# Fitting a helical minibinder to a type ISP restriction/modification enzyme

The site on this type ISP restriction/modification enzyme from Actinomycetes poses a packing problem. Its helices and loops present aromatic and aliphatic side chains interspersed with arginines, so a binder has to cover an uneven, oily surface without stranding polar groups away from water.

Target sequence: MASREDFVAFTTAGRGLADLHLDYESVKPTPLSLVVDGQDVPWDLRETISPSLLQVETMRYARVRRDGRLEDDKTSIVYNEHVTISGIPAQAQDYLLGSRSALHWLLDRYRVSTHKTSGIVNDPNDWMAEGAGGGPTASAQPRYLLDLIARVTTVSVRTQEIVSSLPSLSVRN

The binder has 66 residues, forming two helices joined by a loop.

Starting design: HEDEEDEDEEELLFFLYKLIASAKRVLLSALKSPPKGPPDDDPEEINAIEKFKRYLKAFERFFDSH

A model of the two together, with the target as the first chain:
């Protein structure tokens, strides 16, 4: 019979998973490093970044040269021509949703694109400007995508910590 | 009791696996269908959330019965 402490650990884990995945838009963001037009901006001061600098077309991982080859630096995201985000824990990229990390899915999805057959333009800037992502108190959210990157980072890291911290029933490292 | 504990452990691992898998599906569905104007009522995301909630309840009830 599992101990009372094991019992609590498993039920606590279940609630933790719910908080992280059902309320991912409200989780505490991981503080990340920001460079805006060549200037370091502390995470806590991201509200000082002009909304006009937070327009997005296509985000990508930064590229680094390693052994003569260009490779993605998955700890750094080029948000746009003005803003680069870095300091993403490498562990965040290990949280896979199918074939891609949660952050990779975010980068692929939150971009300006035109649906080929319908001609409909998907533009994240429109709903950030209009506040379409909120409920009855919706207002412009120019930092939504910046914060979402940091929140999905939290979800990615914290989920793996929760699972790895569970009492072993048949554990290996 | 050993057979019963083995079955309980297997059931716990099954529900834990399903809970984790469904949590991943919730997030994947949300990230693949970002807001595009008025509030998004994506049926796939809604269904994933409901499935996760069902597995969460089953997981919690397992502990209430033990």
């Amino acid at each position: 019979m599992a101990s009372r402490e094991d019992f609590v650990a498993f039920t606590t884990a279940g609630r933790g998973l719910a908080d992280l995945h059902l309320d991912y838009e409200s989780v505490k963001p991981t503080p990340l490093s920001l460079v805006v037009d060549g200037q370091d901006v502390p995470w806590d001061l991201r509200e000082t970044i002009s909304p006009s600098l937070l327009q997005v077309e296509t985000m990508r991982y930064a590229r680094v040269r390693r052994d003569g080859r260009l490779e993605d630096d998955k700890t750094s995201i080029v948000y746009n021509e003005h803003v680069t985000i870095s300091g993403i824990p490498a562990q965040a990229q290990d949280y896979l949703l199918g074939s891609r990390s949660a952050l990779h899915w975010l980068l692929d999805r939150y971009r300006v694109s035109t649906h080929k057959t319908s001609g409909i333009v998907n533009d994240p800037n429109d709903w950030m400007a209009e506040g379409a992502g909120g409920g009855p108190t919706a207002s412009a959210q120019p930092r939504y995508l910046l914060d979402l990157i940091a929140r999905v980072t939290t979800v990615s890291v914290r989920t793996q910590e929760i699972v790895s911290s569970l009492p072993s029933l048949s554990v290996r490292n | 009791h050993e057979d019963e504990e083995d079955e309980d452990e297997e059931e716990l691992l099954f529900f834990l696996y399903k809970l984790i898998a469904s949590a991943k599906r919730v997030l994947l569905s949300a990230l693949k269908s970002p807001p595009k104007g008025p509030p998004d009522d994506d049926p796939e995301e809604i269904n994933a959330i409901e499935k996760f909630k069902r597995y969460l309840k089953a997981f919690e009830r397992f502990f209430d019965s033990h």

All structures and binding effects here, however plausible, are computed rather than measured. Each mutant is built on the incumbent, the best design so far, and mutations always refer to the binder.

## The helix faces around target F10 and H21

E5D+L56N changes E5, which has no steady target contact, and L56, which lies against target G14. This variant is predicted to bind far less avidly than the incumbent, and no reliable bound structure emerges. Glycine leaves a hollow in the target helix, which leucine probably covers better than polar asparagine, though E5D is not tested alone.

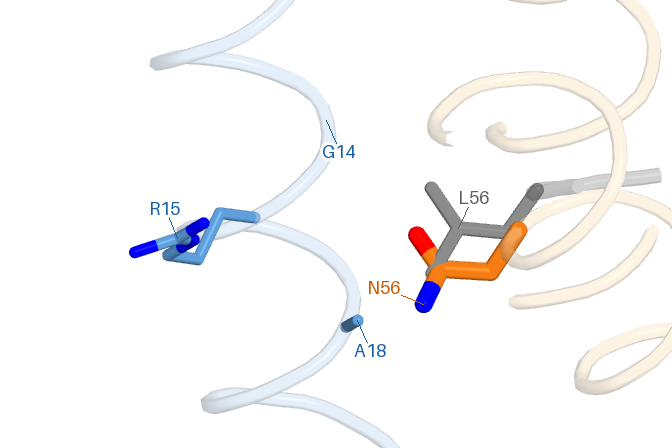
L56N beside target G14, R15 and A18, with the old side chain gray, the new one orange and target residues blue. Each close-up shows one of several predicted models, with close polar atoms joined by dashes; the description keeps to bonds found in a majority of the models.

L27V+F63V shrinks L27, nestled among target H21, Y24 and L97, and F63, which rests on target F7, F10 and T11. The pair makes predicted binding much weaker, and the binder cannot be placed with confidence. Valine may be too short for the pocket around L27, but this mutant cannot separate the two changes.

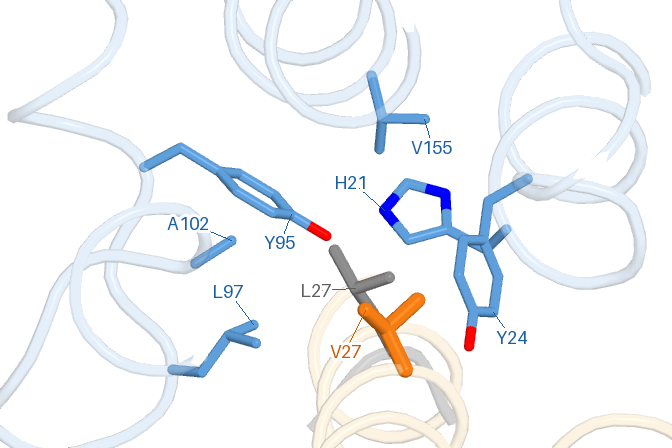
L27V among target H21, Y24, Y95 and L97.

E60D+F63M alters that same phenylalanine and shortens E60, the salt-bridge partner of target R15. The computed effect on binding is neutral, so the starting design stays. D60 loses the bridge, while M63 still meets target F7 and F10, suggesting that neither the bridge nor the ring is essential.

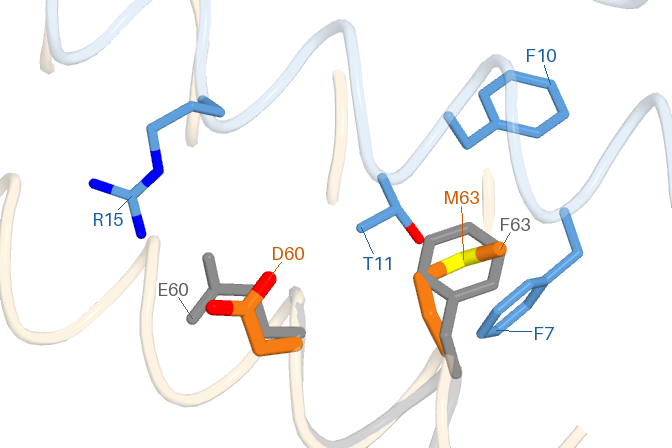
F63M and E60D with target F7, F10, T11 and R15.

L12M+E60D repeats the aspartate and replaces L12, which touches target F10 and L169. This binder is expected to hold about as tightly as the incumbent and is not kept. M12 reaches target A2, F7 and F10, and D60 only grazes target T11. Flexible methionine seems to trade one nonpolar fit for another.

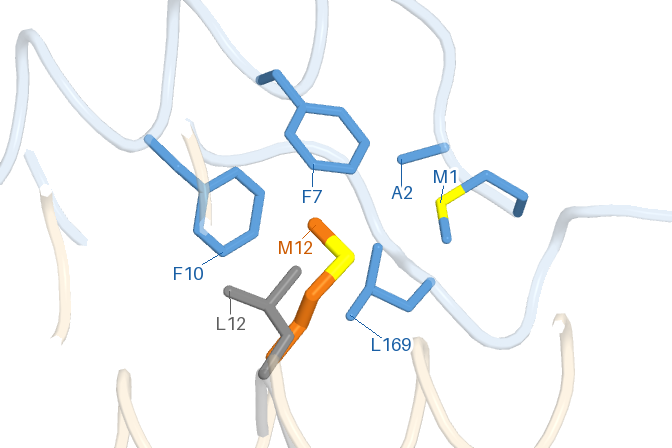
L12M near target A2, F7, F10 and L169.

E5Q+L19S changes the noncontacting E5 along with L19, which leans on target L17. It is predicted to reduce affinity sharply, and gives no dependable pose. Serine is small, polar and a poorer helix former, so it may undermine both the contact and the binder's fold.

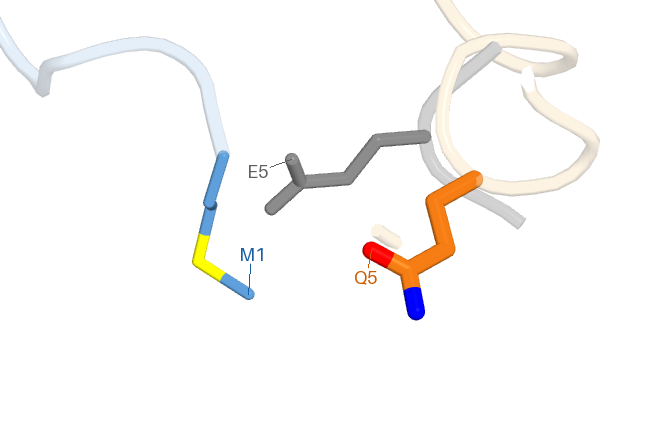
E5Q near target M1.

E9V+F63Y replaces E9, which brushes target L169, and adds a hydroxyl to the ring lying on target F7, F10 and T11. With both introduced, modelled binding weakens greatly. Yet V9 packs against target L169, and Y63 hydrogen-bonds to target R4 while touching target F7, V8 and T11. The ring leaves target F10, but the contacts do not explain so large a loss.

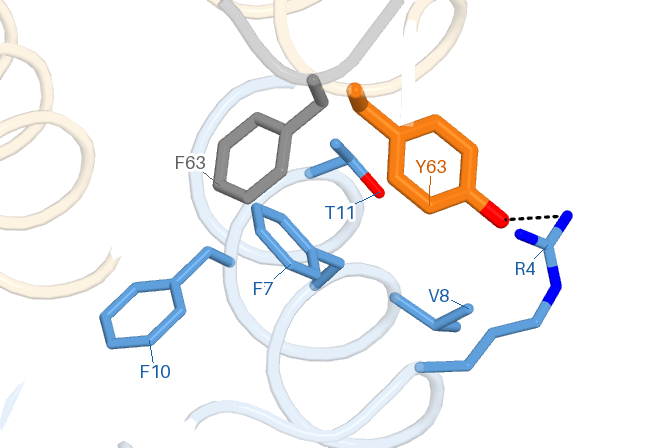
F63Y with target R4, F7, V8, F10 and T11.

E9M+A30V changes E9 again and enlarges A30, which sits against target Y24. The variant is predicted to bind less avidly than the incumbent. M9 merely skims target D6, V30 stays on target Y24, and binder L19 loses target L17. Extra bulk at position 30 might nudge the helix out of place.

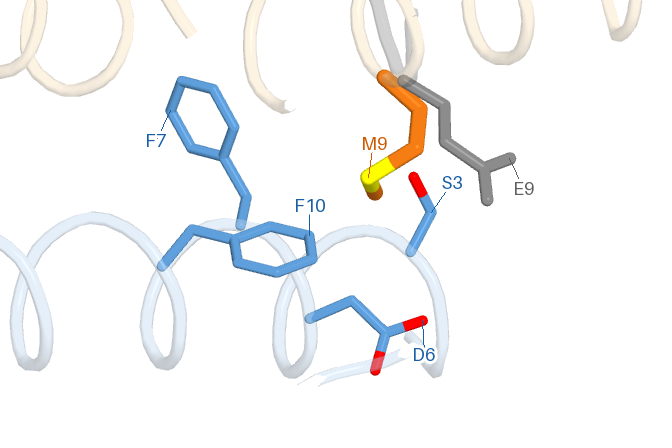
E9M near target S3, D6, F7 and F10.

## The tip of helix 1 and the central patch

L31I+K32Q changes L31, which contacts target A102 and W105, and K32, which lies along target W105 and hydrogen-bonds through its backbone to target R109. The pair makes predicted binding stronger and becomes the incumbent. I31 adds target L106, while Q32 keeps the backbone bond but leaves the tryptophan. Isoleucine may fit better, or removing a positive charge near the arginine may help.

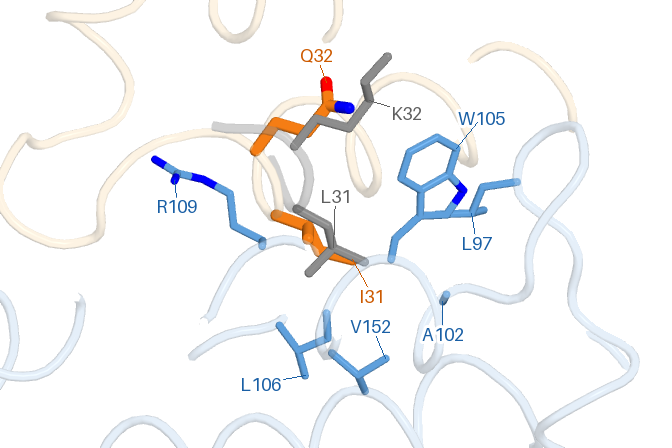
L31I and K32Q with target A102, W105, L106 and R109.

F52L+F59L removes the rings of F52, on target L17, A18 and L22, and F59, on target F10. The modelled effect is neutral, and the incumbent stands. L52 gives up target L17, L59 adds target T11, and helix 1 gains some contacts while losing others. Leucine apparently supplies enough nonpolar surface at both positions.

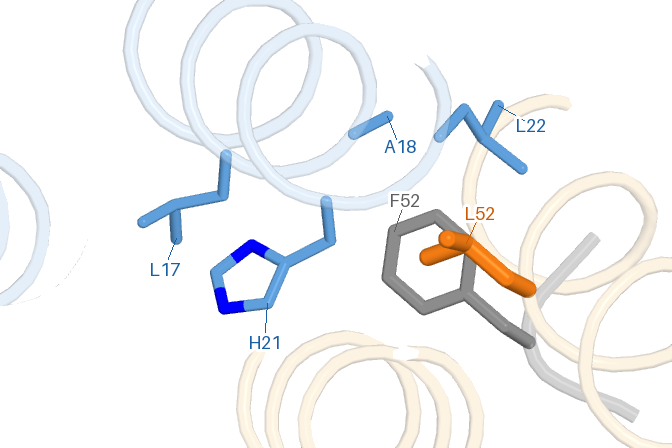
F52L against target L17, A18, H21 and L22.

D6Q+A23K changes D6, which has no steady partner, and A23, which is tucked against target H21. Following these mutations, the binder is expected to bind far less tightly, and no convincing complex forms in the model. A long, charged lysine probably cannot fit where a methyl group sat.

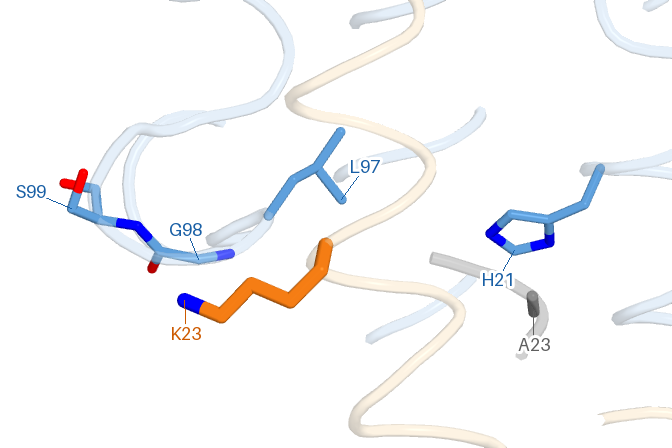
A23K near target H21, L97, G98 and S99.

A30T+E60K puts a branched residue where alanine meets target Y24 and reverses the charge facing target R15. This is predicted to be a strongly affinity-reducing change, with no trustworthy pose. Crowding at the tyrosine and repulsion from the arginine are both plausible causes.

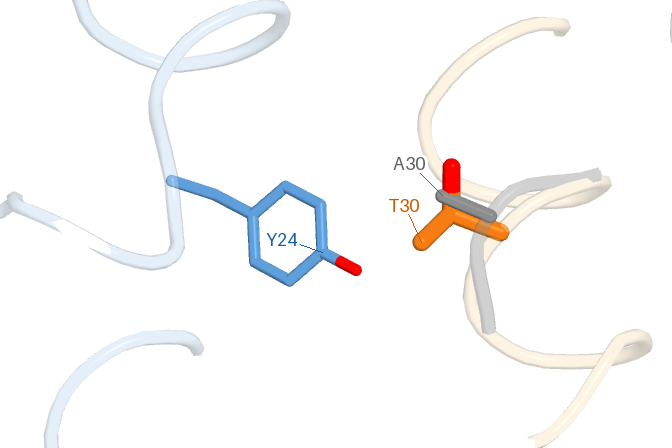
A30T beside target Y24.

A30G+F63V removes the methyl touching target Y24 and the ring on target F7, F10 and T11. With these introduced, computed binding improves, and both are carried forward. The G30 backbone hydrogen-bonds to target Y24. V63 keeps target F7, which binder L12 and F62 now also reach, and binder L16 gains target F10. Smaller residues may let the helices settle closer. The result also points to L27V as the likelier problem in L27V+F63V, although the backgrounds differ.

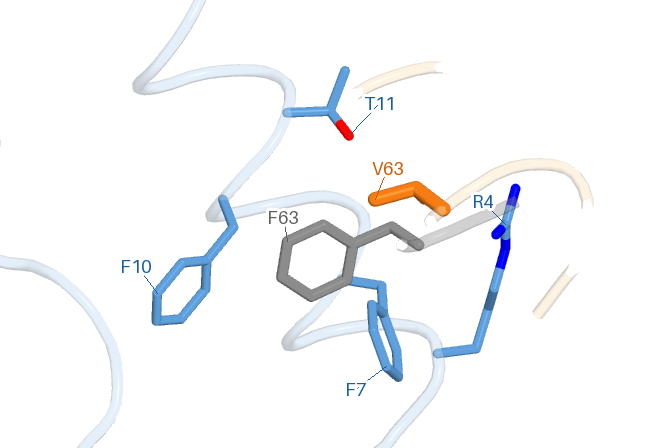
F63V with target R4, F7, F10 and T11.

## The rim and the connecting loop

E10R+F59L reverses the charge of E10, which has no steady contact, and revisits F59 on target F10. The variant is predicted to bind more avidly than the incumbent, and replaces it. R10 lies against target V171, and L59 spans target F10 and T11. Binder D8 gains target F7 and binder V26 and K53 gain target L22, while binder L19 loses target L17. Arginine may help through its reach or by easing repulsion in an acidic stretch of the binder, but neither mutation is isolated.

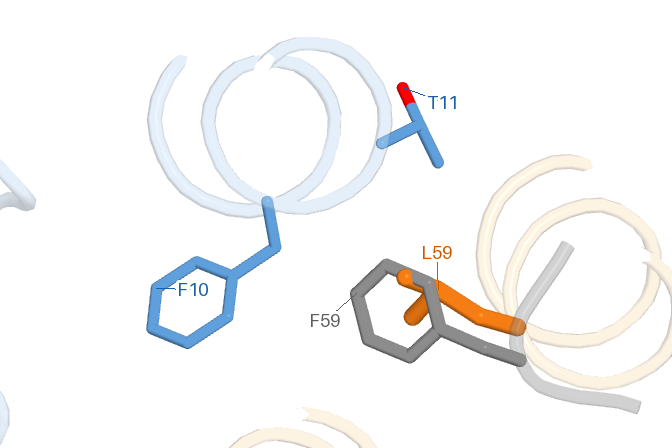
F59L against target F10 and T11.

D3F+K36I changes D3, which is clear of the target, and K36, which just brushes target W127 and E130. The pair leaves predicted binding about the same and is dropped. I36 packs against target W127, while F3 finds no partner. A contact from the loop may be too exposed to add much.

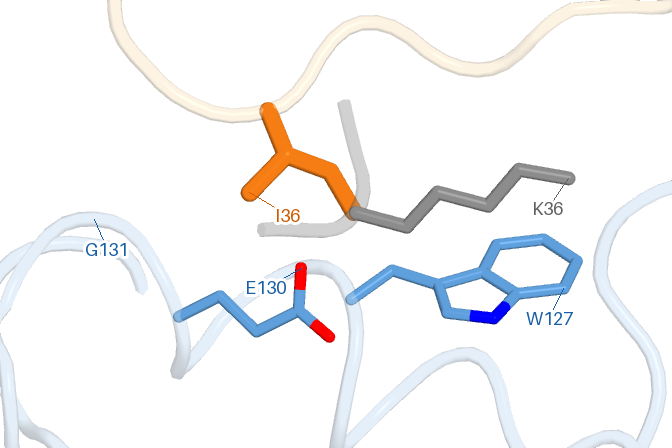
K36I near target W127, E130 and G131.

P38K+F62H replaces P38, a loop residue without steady contacts, and F62, which rests on target F7. The predicted effect is a reduction in binding. H62 still meets target F7 and K38 stays free, but binder V63 loses a contact with target V8. Histidine may be a poorer partner for the ring, or losing proline may loosen the loop.

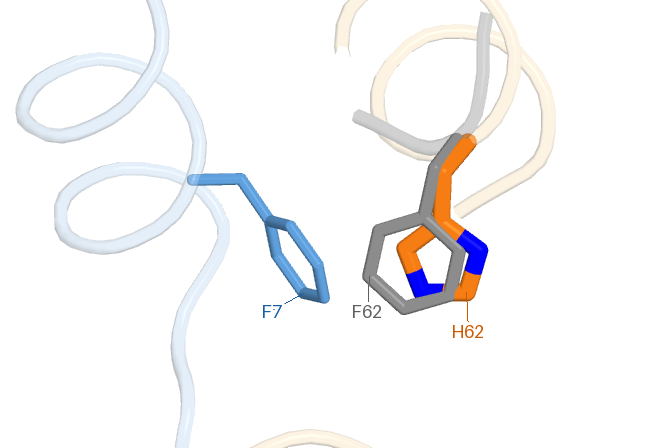
F62H beside target F7.

E2R+D41W changes two acidic residues with no lasting target contact. This binder is expected to bind about as tightly as the incumbent, which stays. Neither new side chain engages the target, which probably explains the indifference.

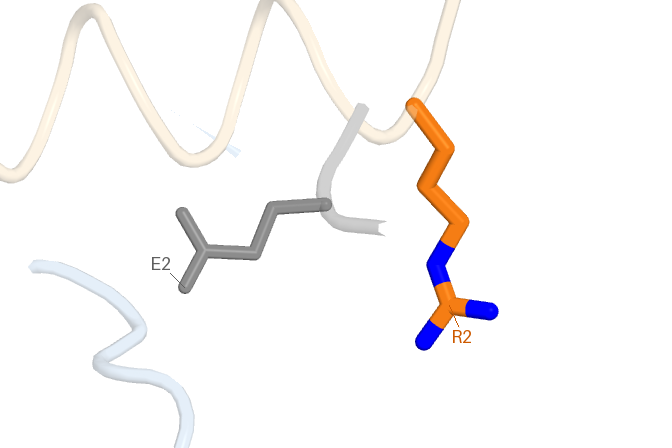
E2R, with no target residue close enough to draw.

E9V+K36R replaces E9, which by now touches target L169 and hydrogen-bonds to the backbone of target M1 and A2, and K36, at the edge of target W127 and E130. The change is modelled as affinity-neutral and is not kept. V9 retains only target L169, and R36 makes a backbone-to-backbone hydrogen bond with target G134, so gains and losses may cancel. Tolerance of valine here casts suspicion on the tyrosine in E9V+F63Y, though that mutant has a different parent.

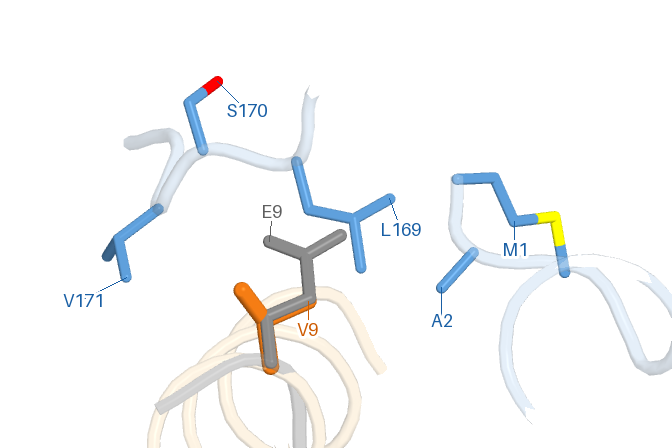
E9V among target M1, A2, L169 and V171.

P34Y+L56F puts rings in place of P34, on target W127, and L56, over target G14. With both introduced, predicted binding stays about the same, and the incumbent holds. Y34 adds target Y110, and F56 adds target T11 and R15. The surface around the glycine seems to accept a larger hydrophobe without rewarding it.

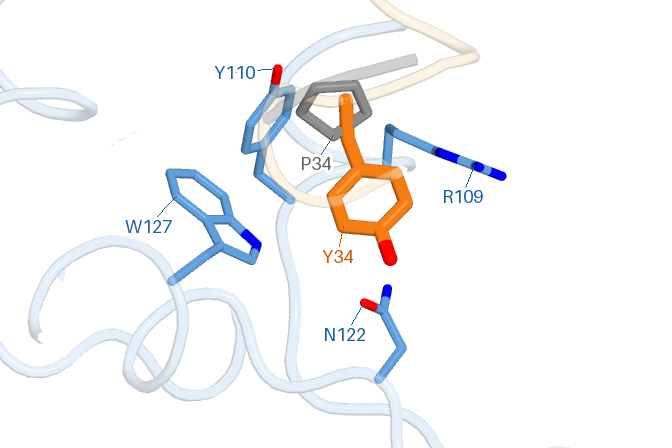
P34Y with target R109, Y110, N122 and W127.

L16W+P38Q enlarges L16, which sits between target F10 and L166, and replaces the noncontacting P38. The variant is expected to bind about as well as the incumbent and is not adopted. W16 adds target A13 and L17, while Q38 stays free. However, binder I20 loses target V163 and binder L59 loses target F10, so tryptophan may gain its contacts at its neighbors' expense.

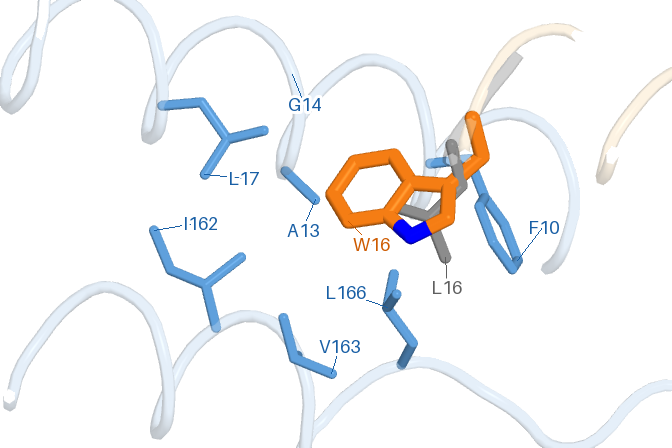
L16W among target F10, A13, L17 and L166.

## The whole interface

The best design carries E10R+A30G+L31I+K32Q+F59L+F63V. It is predicted to bind far better than the start, with a confidently modelled interface.

Final design: HEDEEDEDERELLFFLYKLIASAKRVLLSGIQSPPKGPPDDDPEEINAIEKFKRYLKALERFVDSH

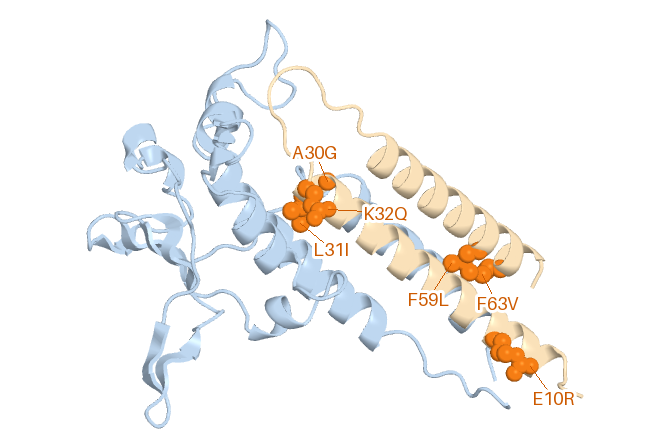
The final complex, with the target pale blue, the binder pale orange and side chains that differ from the start as orange spheres.

The predictions favor a continuous nonpolar face. On helix 1, binder L12, L13, L16 and I20 cover target F10, V163, L166 and L169, while binder L27, L28 and I31 fill the region around target H21, L97 and W105. On helix 2, positions 52, 56 and 59 accept leucine or phenylalanine, and valine suffices at 63. Small residues are favored where the chains come close, with alanine at binder position 23 and glycine at 30. Polar links run from binder K24 to the backbone of target L96, from the G30 and Q32 backbones to target Y24 and R109, and from binder E60 to target R15, although that salt bridge appears dispensable.

Because the mutations come in pairs, individual warnings are inferences. The predictions argue against polar residues at binder positions 19, 56 and perhaps 62, a shorter side chain at 27, extra bulk at 23 or 30, a positive charge at 60 and tyrosine at 63. Large hydrophobic residues added to the binder's loop or N-terminal tail bring no predicted gain.